# Side-chain swaps in a minibinder against a DUF2867 protein

A phenylalanine on a loop marks the largely hydrophobic binding site of this target, a DUF2867 domain-containing protein from Betaproteobacteria. All structures and binding effects here are computed, and none comes from experiment.

Target sequence: MLVERTVFLSCSPQKCFAEVQTPRLLLHIARPLVRFAPIEPKVLPERWEQKEYLVSVRIFGLLPMGRQWVNISGRDRSNEFGRFYVELRDNGRGTLMSKRDHLITIQASGQGCSYSDRVEVRAGLLTPLVWAFAWFFYRHRQRRWEHLVANGFAYGQP

Starting 64-residue binder: MPKSLSDYMAELRRRNGGDPVFEEFMRFWSEQVRRFNPANPDYERYLREAGLSEEGDARARRRR

A model of the two together, with the target as the first chain:
């Protein structure tokens, strides 16, 4: 099942790409709906590296929803498109999902950037509910992104 | 120590009641649970409307 959503962010595409490559950004835009906690390695890096990370997943910091592998890679395709165009892919799986393939696309747009989430999920018989949760979650993430950009990337605020 | 789903839900409401994100999520989620319950007589219609039927899901996988 597919979730796809695009938002305009009033920050430079370079800033957007730099921030999305950090665990800090992920944890911030997921709050308060979803909280991730590192299992292995026990501490998340300042910037994602080309390796797998195991995290626990909790809804509103309480309801356990299992574990997920996070496998993040970035790709700069600006030369191919003749403008700023980058991708960040998180291709993993977890307890509830046999597949979670998440592609972030960031490209220059007007005075800011176009940020897109494209997520494919598979969860067997639970797929309709997992899809519905993902739909709400990625909308929530993009709302959190908009708020973060509007407040000048003040991560210390809720 | 294991907790039941009911125990978790009561705790969630105690910790998060009144929070706009929580209240919006709970309204949304309650609706999805009703819609996507296999015992619901309209279950197949809701799957088709959301594009989540076996036919729709198979087509999405092949196209994507």
């Amino acid at each position: 099942m597919l979730v796809e959503r695009t938002v305009f962010l009033s920050c430079s595409p370079q800033k957007c790409f730099a921030e999305v490559q950090t665990p800090r950004l992920l944890l911030h835009i997921a709050r308060p709906l979803v909280r991730f906690a590192p299992i292995e390695p026990k501490v998340l890096p300042e910037r994602w590296e080309q390796k797998e990370y195991l995290v626990s997943v909790r809804i509103f910091g309480l309801l356990p929803m299992g574990r997920q592998w996070v496998n993040i890679s970035g790709r700069d395709r600006s030369n191919e498109f003749g403008r700023f165009y980058v991708e960040l892919r998180d291709n993993g799986r977890g307890t509830l999902m046999s597949k979670r393939d998440h592609l972030i696309t960031i490209q220059a747009s007007g005075q800011g950037c176009s940020y897109s989430d494209r997520v494919e999920v598979r969860a067997g018989l639970l797929t309709p509910l997992v899809w519905a949760f993902a739909w709400f979650f990625y909308r929530h993430r993009q709302r959190r992104w908009e708020h973060l950009v509007a407040n000048g990337f003040a991560y210390g605020q809720p | 120590m294991p907790k039941s789903l009911s125990d978790y839900m009561a705790e969630l409401r105690r910790r998060n009641g009144g929070d706009p994100v929580f209240e919006e999520f709970m309204r949304f989620w309650s609706e999805q649970v009703r819609r996507f319950n296999p015992a619901n007589p309209d279950y197949e219609r809701y799957l088709r409307e959301a594009g989540l039927s076996e036919e729709g899901d198979a087509r999405a996988r092949r196209r994507r």

That phenylalanine, Phe60, meets Leu12 and Asn16 of binder helix 1 and Val21, Phe22 and Phe25 of helix 2. Helix 2 also runs along a helical stretch of the target, from Pro128 to Arg143. Each design is built from and compared with the incumbent, the best design so far.

## V21D and L52M

With V21D and L52M, predicted affinity decreases sharply. Binder Val21 originally nestles among target Pro32, Phe60 and His140, while the binder's loop residue Leu52 meets target Met1 and Pro128. The variant has no reliable pose, but burying a charge at position 21 is a plausible cost.

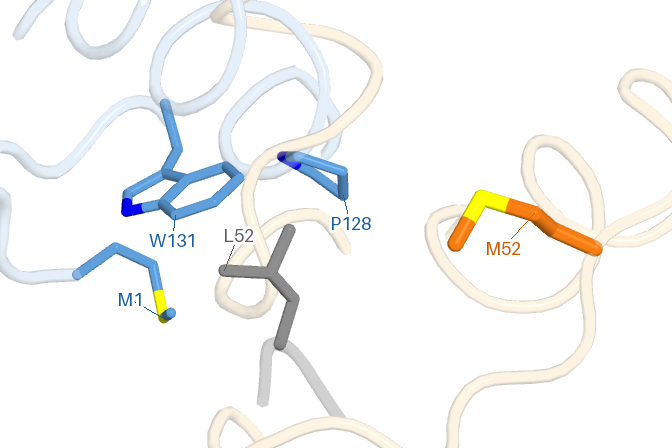
L52M overlaid on the earlier pose, with the old side chain gray, the new one orange and target Met1, Pro128 and Trp131 blue. These views use one predicted model apiece and draw its polar contacts as dashes; some don't hold up in repeat predictions, and the text doesn't count them.

## L12W and V21W

The design carrying L12W and V21W comes out far behind in the prediction. Both original side chains touch target Phe60. Two tryptophans may overcrowd that area, though the modelled complex is too uncertain to show it.

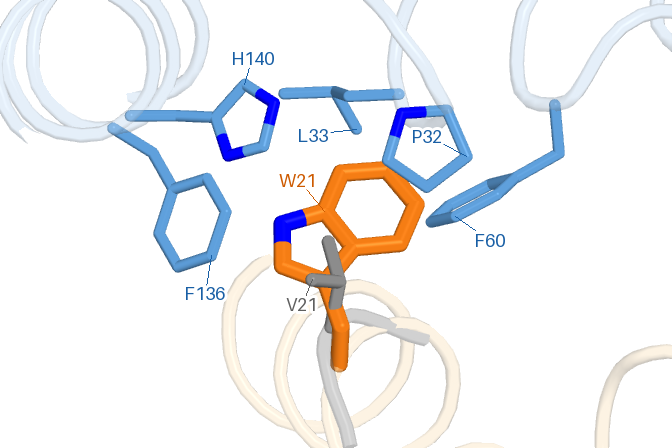
V21W on the earlier pose, with target Pro32, Leu33, Phe60, Phe136 and His140.

## Y8L and V21D

Pairing Y8L with V21D is predicted to weaken binding greatly. Binder Tyr8 normally covers target Leu62, Leu63 and Pro64, and the variant cannot be placed with confidence. The recurrence of V21D casts suspicion on the aspartate without isolating it.

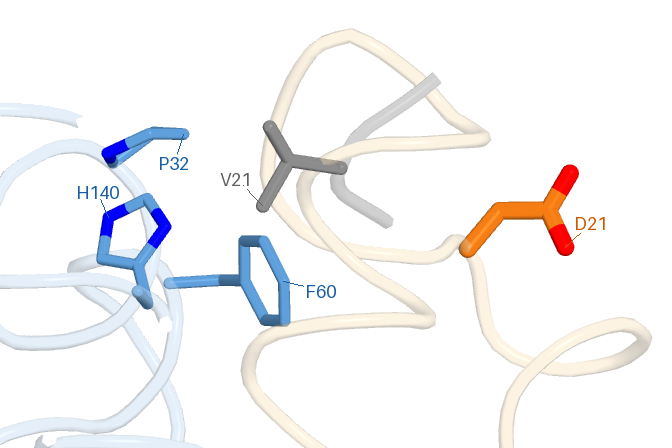
V21D on the earlier pose, with target Pro32, Phe60 and His140.

## L12M and N16F

Predicted affinity increases with L12M and N16F. In binder helix 1, Met12 keeps leucine's contacts with target Phe60 and Leu62, and position 16 now offers Phe60 a ring in place of an amide. Binder Leu5 also reaches target Leu63. A flexible chain and an aromatic neighbour probably suit this greasy loop, and both swaps enter the incumbent.

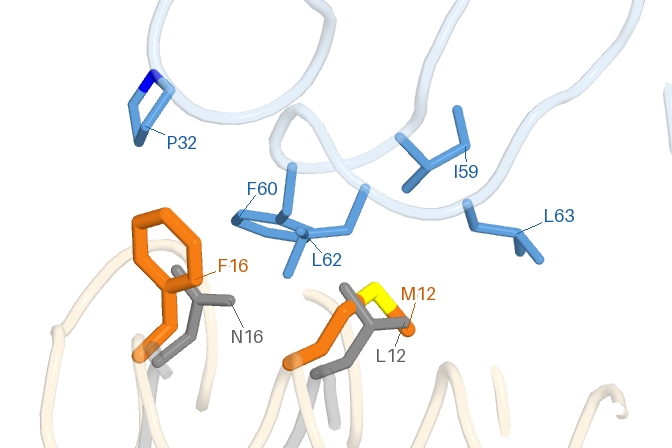
L12M and N16F with target Pro32, Ile59, Phe60, Leu62 and Leu63.

## Y8Q and F16N

The Y8Q and F16N design is expected to be a weaker binder. Gln8 retains target Leu63 but gives up Leu62 and Pro64, and binder Leu5 loses its contact. Binder Asn16 still meets target Phe60. Trading two rings for amides likely leaves the loop less well covered.

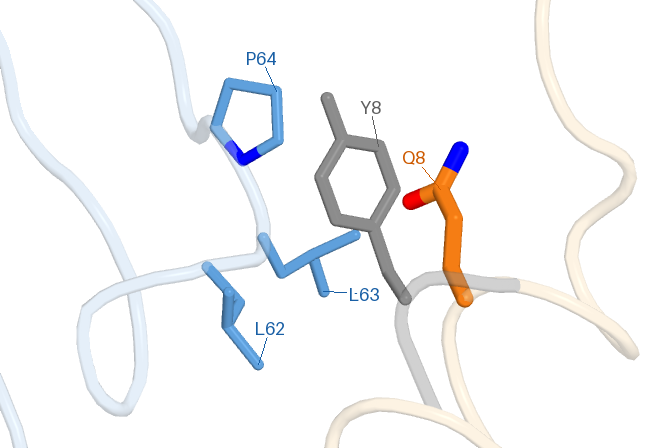
Y8Q with target Leu62, Leu63 and Pro64.

## Y8F and F28Y

Y8F with F28Y leaves predicted affinity about level. Binder Phe8 keeps tyrosine's partners, suggesting that the hydroxyl is dispensable. Binder Tyr28 stays against target Ala132, Trp135 and Phe136 and adds a hydrogen bond to the Ala132 backbone, with no evident net benefit. Neither swap is kept.

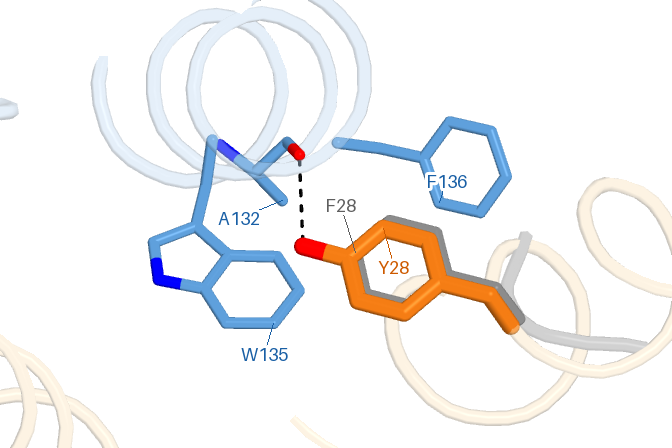
F28Y with target Ala132, Trp135 and Phe136.

## M12Q and A50L

Together, M12Q and A50L are predicted to weaken binding. Binder Gln12 hydrogen-bonds to the backbone of target Ile59 but leaves Phe60. In binder helix 3, Ala50 grazes target Met1 and Trp131, whereas leucine finds no lasting partner. The new polar bond may not repay the lost nonpolar contact.

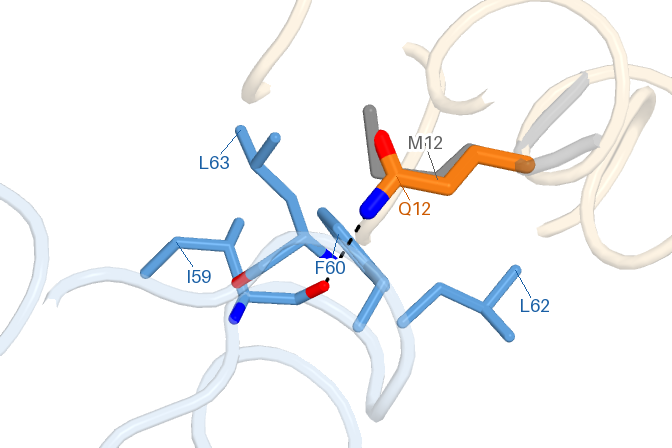
M12Q with target Ile59, Phe60, Leu62 and Leu63.

## F28D and D57K

Predicted affinity decreases with F28D and D57K. Binder Asp28 forms a salt bridge with target Arg139 and keeps Phe136, but abandons Ala132 and Trp135. Position 57, in binder helix 4, has no stable contact either way, so the missing ring is the likelier cause.

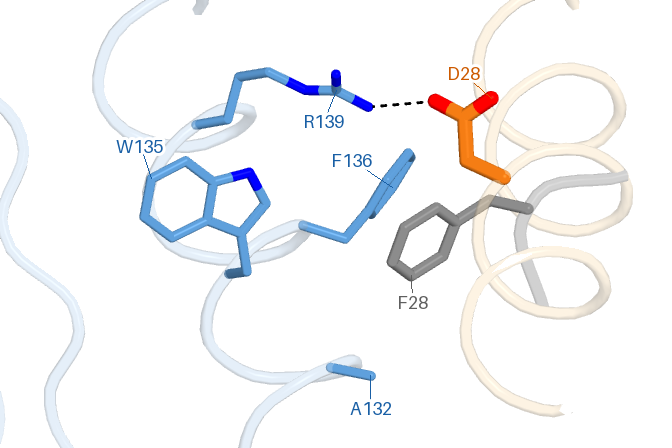
F28D with target Ala132, Trp135, Phe136 and Arg139.

## E24N and F36M

Combining E24N and F36M puts the design far behind in the prediction. In the incumbent, Glu24 rests on target Phe136 and pairs with Arg139 and Arg143, while binder Phe36 covers target Pro128 and Leu129. No dependable pose emerges. Neutral asparagine cannot form those salt bridges, though losing the ring could matter too.

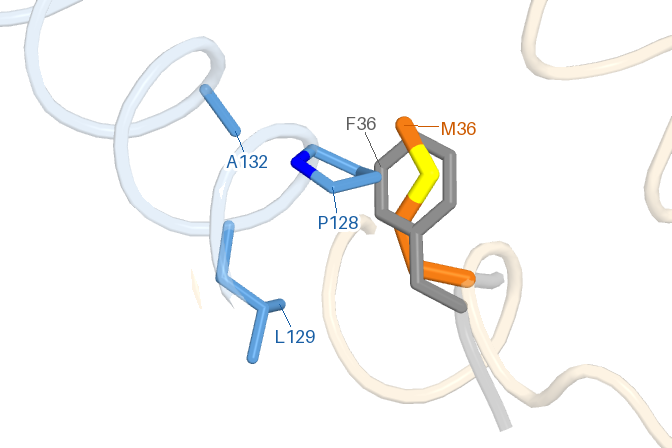
F36M with target Pro128, Leu129 and Ala132.

## E11Y and F16V

A weaker binder is expected from E11Y and F16V. Binder Tyr11 touches target Leu62 just as glutamate does, but position 16 shifts from target Phe60 to Leu62. Binder Leu5 and Tyr8 also lose loop contacts. Valine may be too short to stand in for the ring.

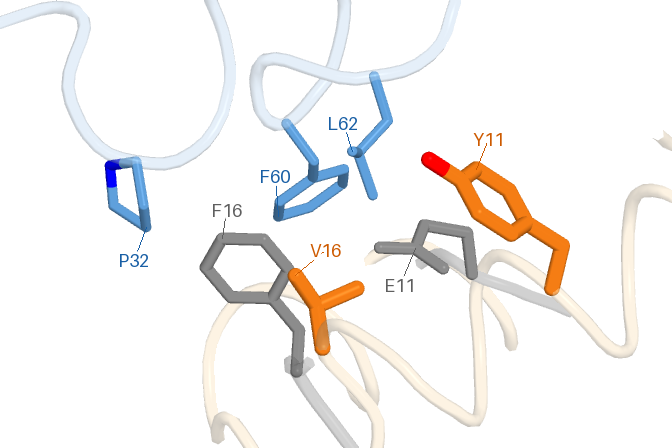
F16V and E11Y with target Pro32, Phe60 and Leu62.

## F25S and L52V

F25S and L52V are predicted to weaken binding severely. Binder Phe25 sits centrally, among target Leu33, Phe60, Phe133 and Phe136. Serine would probably leave a cavity there, but the variant lacks a trustworthy pose, and the shorter side chain at 52 may contribute.

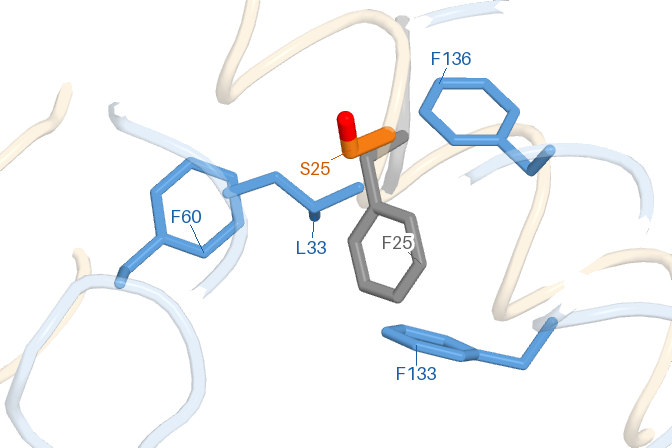
F25S on the earlier pose, with target Leu33, Phe60, Phe133 and Phe136.

## G56D and D57V

The prediction is essentially unchanged by G56D and D57V. Neither helix 4 position holds the target steadily beforehand, and afterwards only Asp56 brushes target Leu125. Binder Ala50 and Arg63 gain contacts with target Met1 and Leu125, respectively, yet the incumbent stays.

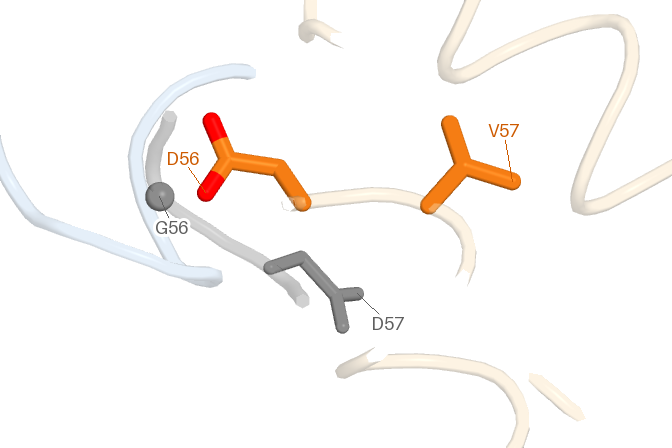
G56D and D57V, with the old binder overlaid on the new pose and no target residue near enough to draw.

## L52M and R63A

With L52M and R63A, the design comes out ahead in the prediction. Binder Met52 lets go of target Met1 and Pro128, and position 63 has no steady partner before or after. Binder Trp29 gains target Ala132, but the contacts do not clearly explain the result. Both swaps are carried forward.

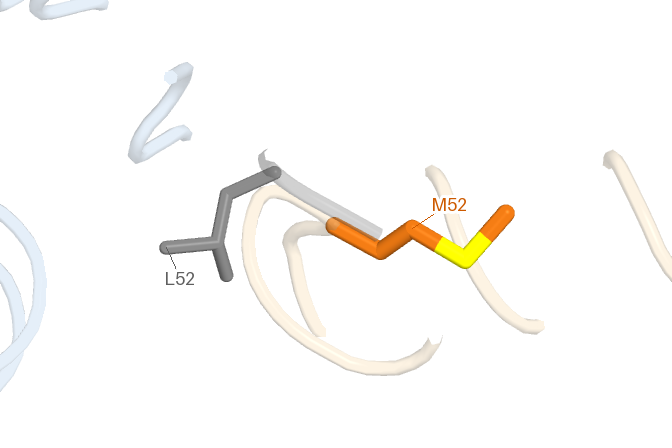
L52M, with the old binder overlaid on the new pose and no target residue in range.

## Y46N and D57V

Y46N plus D57V is predicted to strengthen binding. Neither position, in binder helices 3 and 4, engages the target steadily in either form. Elsewhere, binder Met52 settles onto target Met1 and Pro128, and binder Ala63 onto target Leu125, which suggests an indirect effect on how these helices sit. Both swaps join the incumbent.

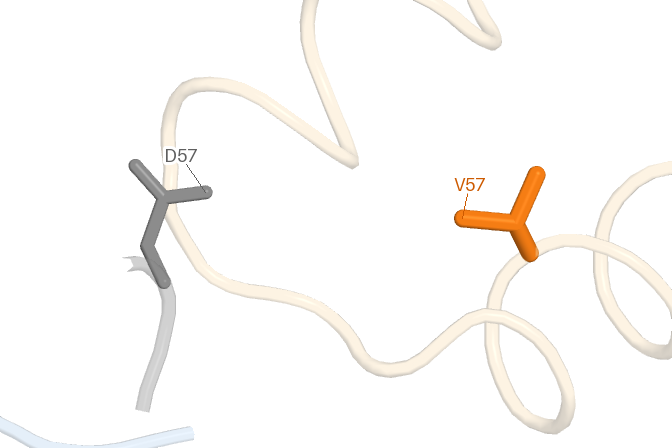
D57V, with the old binder overlaid on the new pose and no target residue close by.

## Y8Q and A50Y

Predicted affinity decreases steeply with Y8Q and A50Y. Binder Tyr50 extends beyond alanine's partner, target Trp131, to Met1, Thr127 and Pro128, and hydrogen-bonds to the Thr127 backbone. However, Gln8 again holds only target Leu63, binder Met12 loses target Ile59 and Leu63, and binder Phe36 loses target Trp131. These losses seem to outweigh the additions.

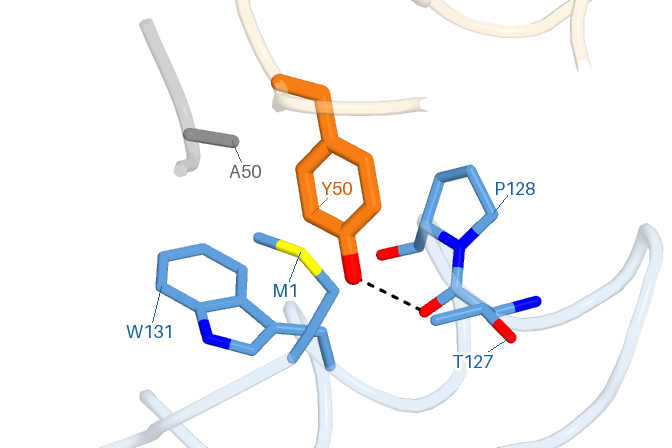
A50Y with target Met1, Thr127, Pro128 and Trp131.

## E11A and F36S

The design with E11A and F36S is expected to be a much weaker binder. Ala11 only skims target Leu62, where glutamate makes steady contact. Binder Ser36 keeps target Leu129 but loses Pro128 and Trp131, and binder positions 50, 52 and 63 also shed contacts. The ring at 36 may brace this end of the interface.

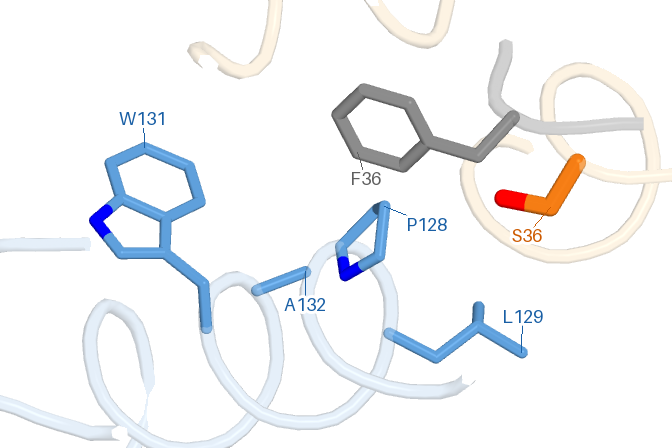
F36S with target Pro128, Leu129, Trp131 and Ala132.

## F36Y and V57D

F36Y with V57D comes out behind in the prediction. Binder Tyr36 retains target Pro128 and Leu129 but not Trp131. Binder Asp57, like valine, has no steady partner, while Met52 and Ala63 lose theirs. Either the added hydroxyl or the restored charge could be responsible.

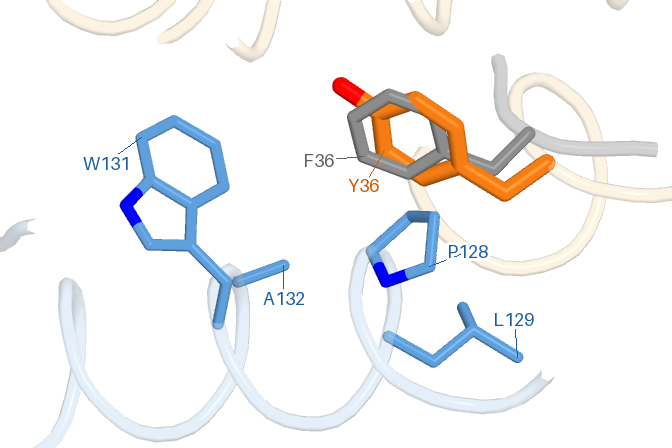
F36Y with target Pro128, Leu129, Trp131 and Ala132.

## L12M, N16F, Y46N, L52M, D57V and R63A

The best design overall carries these swaps. It comes out far ahead of the start in the prediction, with a confidently modelled interface.

Final sequence: MPKSLSDYMAEMRRRFGGDPVFEEFMRFWSEQVRRFNPANPDYERNLREAGMSEEGVARARRAR

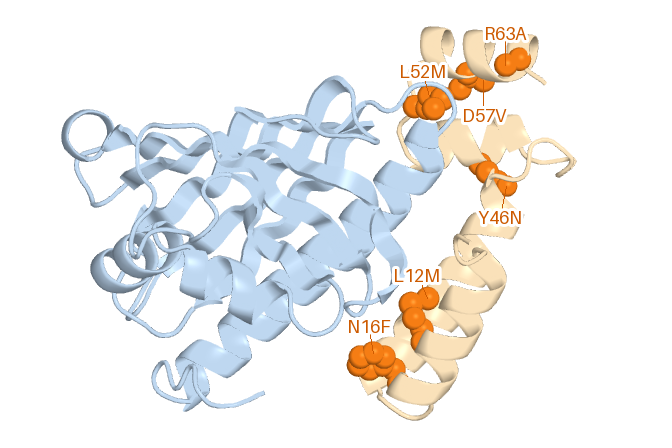
The final complex, with the target pale blue, the binder pale orange and side chains that differ from the start as orange spheres.

## What this target wants

Because the swaps come in pairs, preferences at single positions are inferences. Around the target's Phe60 loop, the predictions favor nonpolar cover from binder helix 1: tyrosine or phenylalanine at 8, and methionine at 12 together with phenylalanine at 16.

On binder helix 2, they favor compact Val21, central Phe25, an aromatic ring at 28 and phenylalanine at 36, with Glu24 facing target Arg139 and Arg143. At the periphery, the binder pairs Met52 with Ala63 and Asn46 with Val57 appear to help, perhaps indirectly.

The predictions argue against charge or great bulk at 21, and against replacing interface rings with small or polar side chains. A new hydrogen bond or salt bridge does not rescue any design here that gives up hydrophobic contact at binder positions 8, 12 or 28.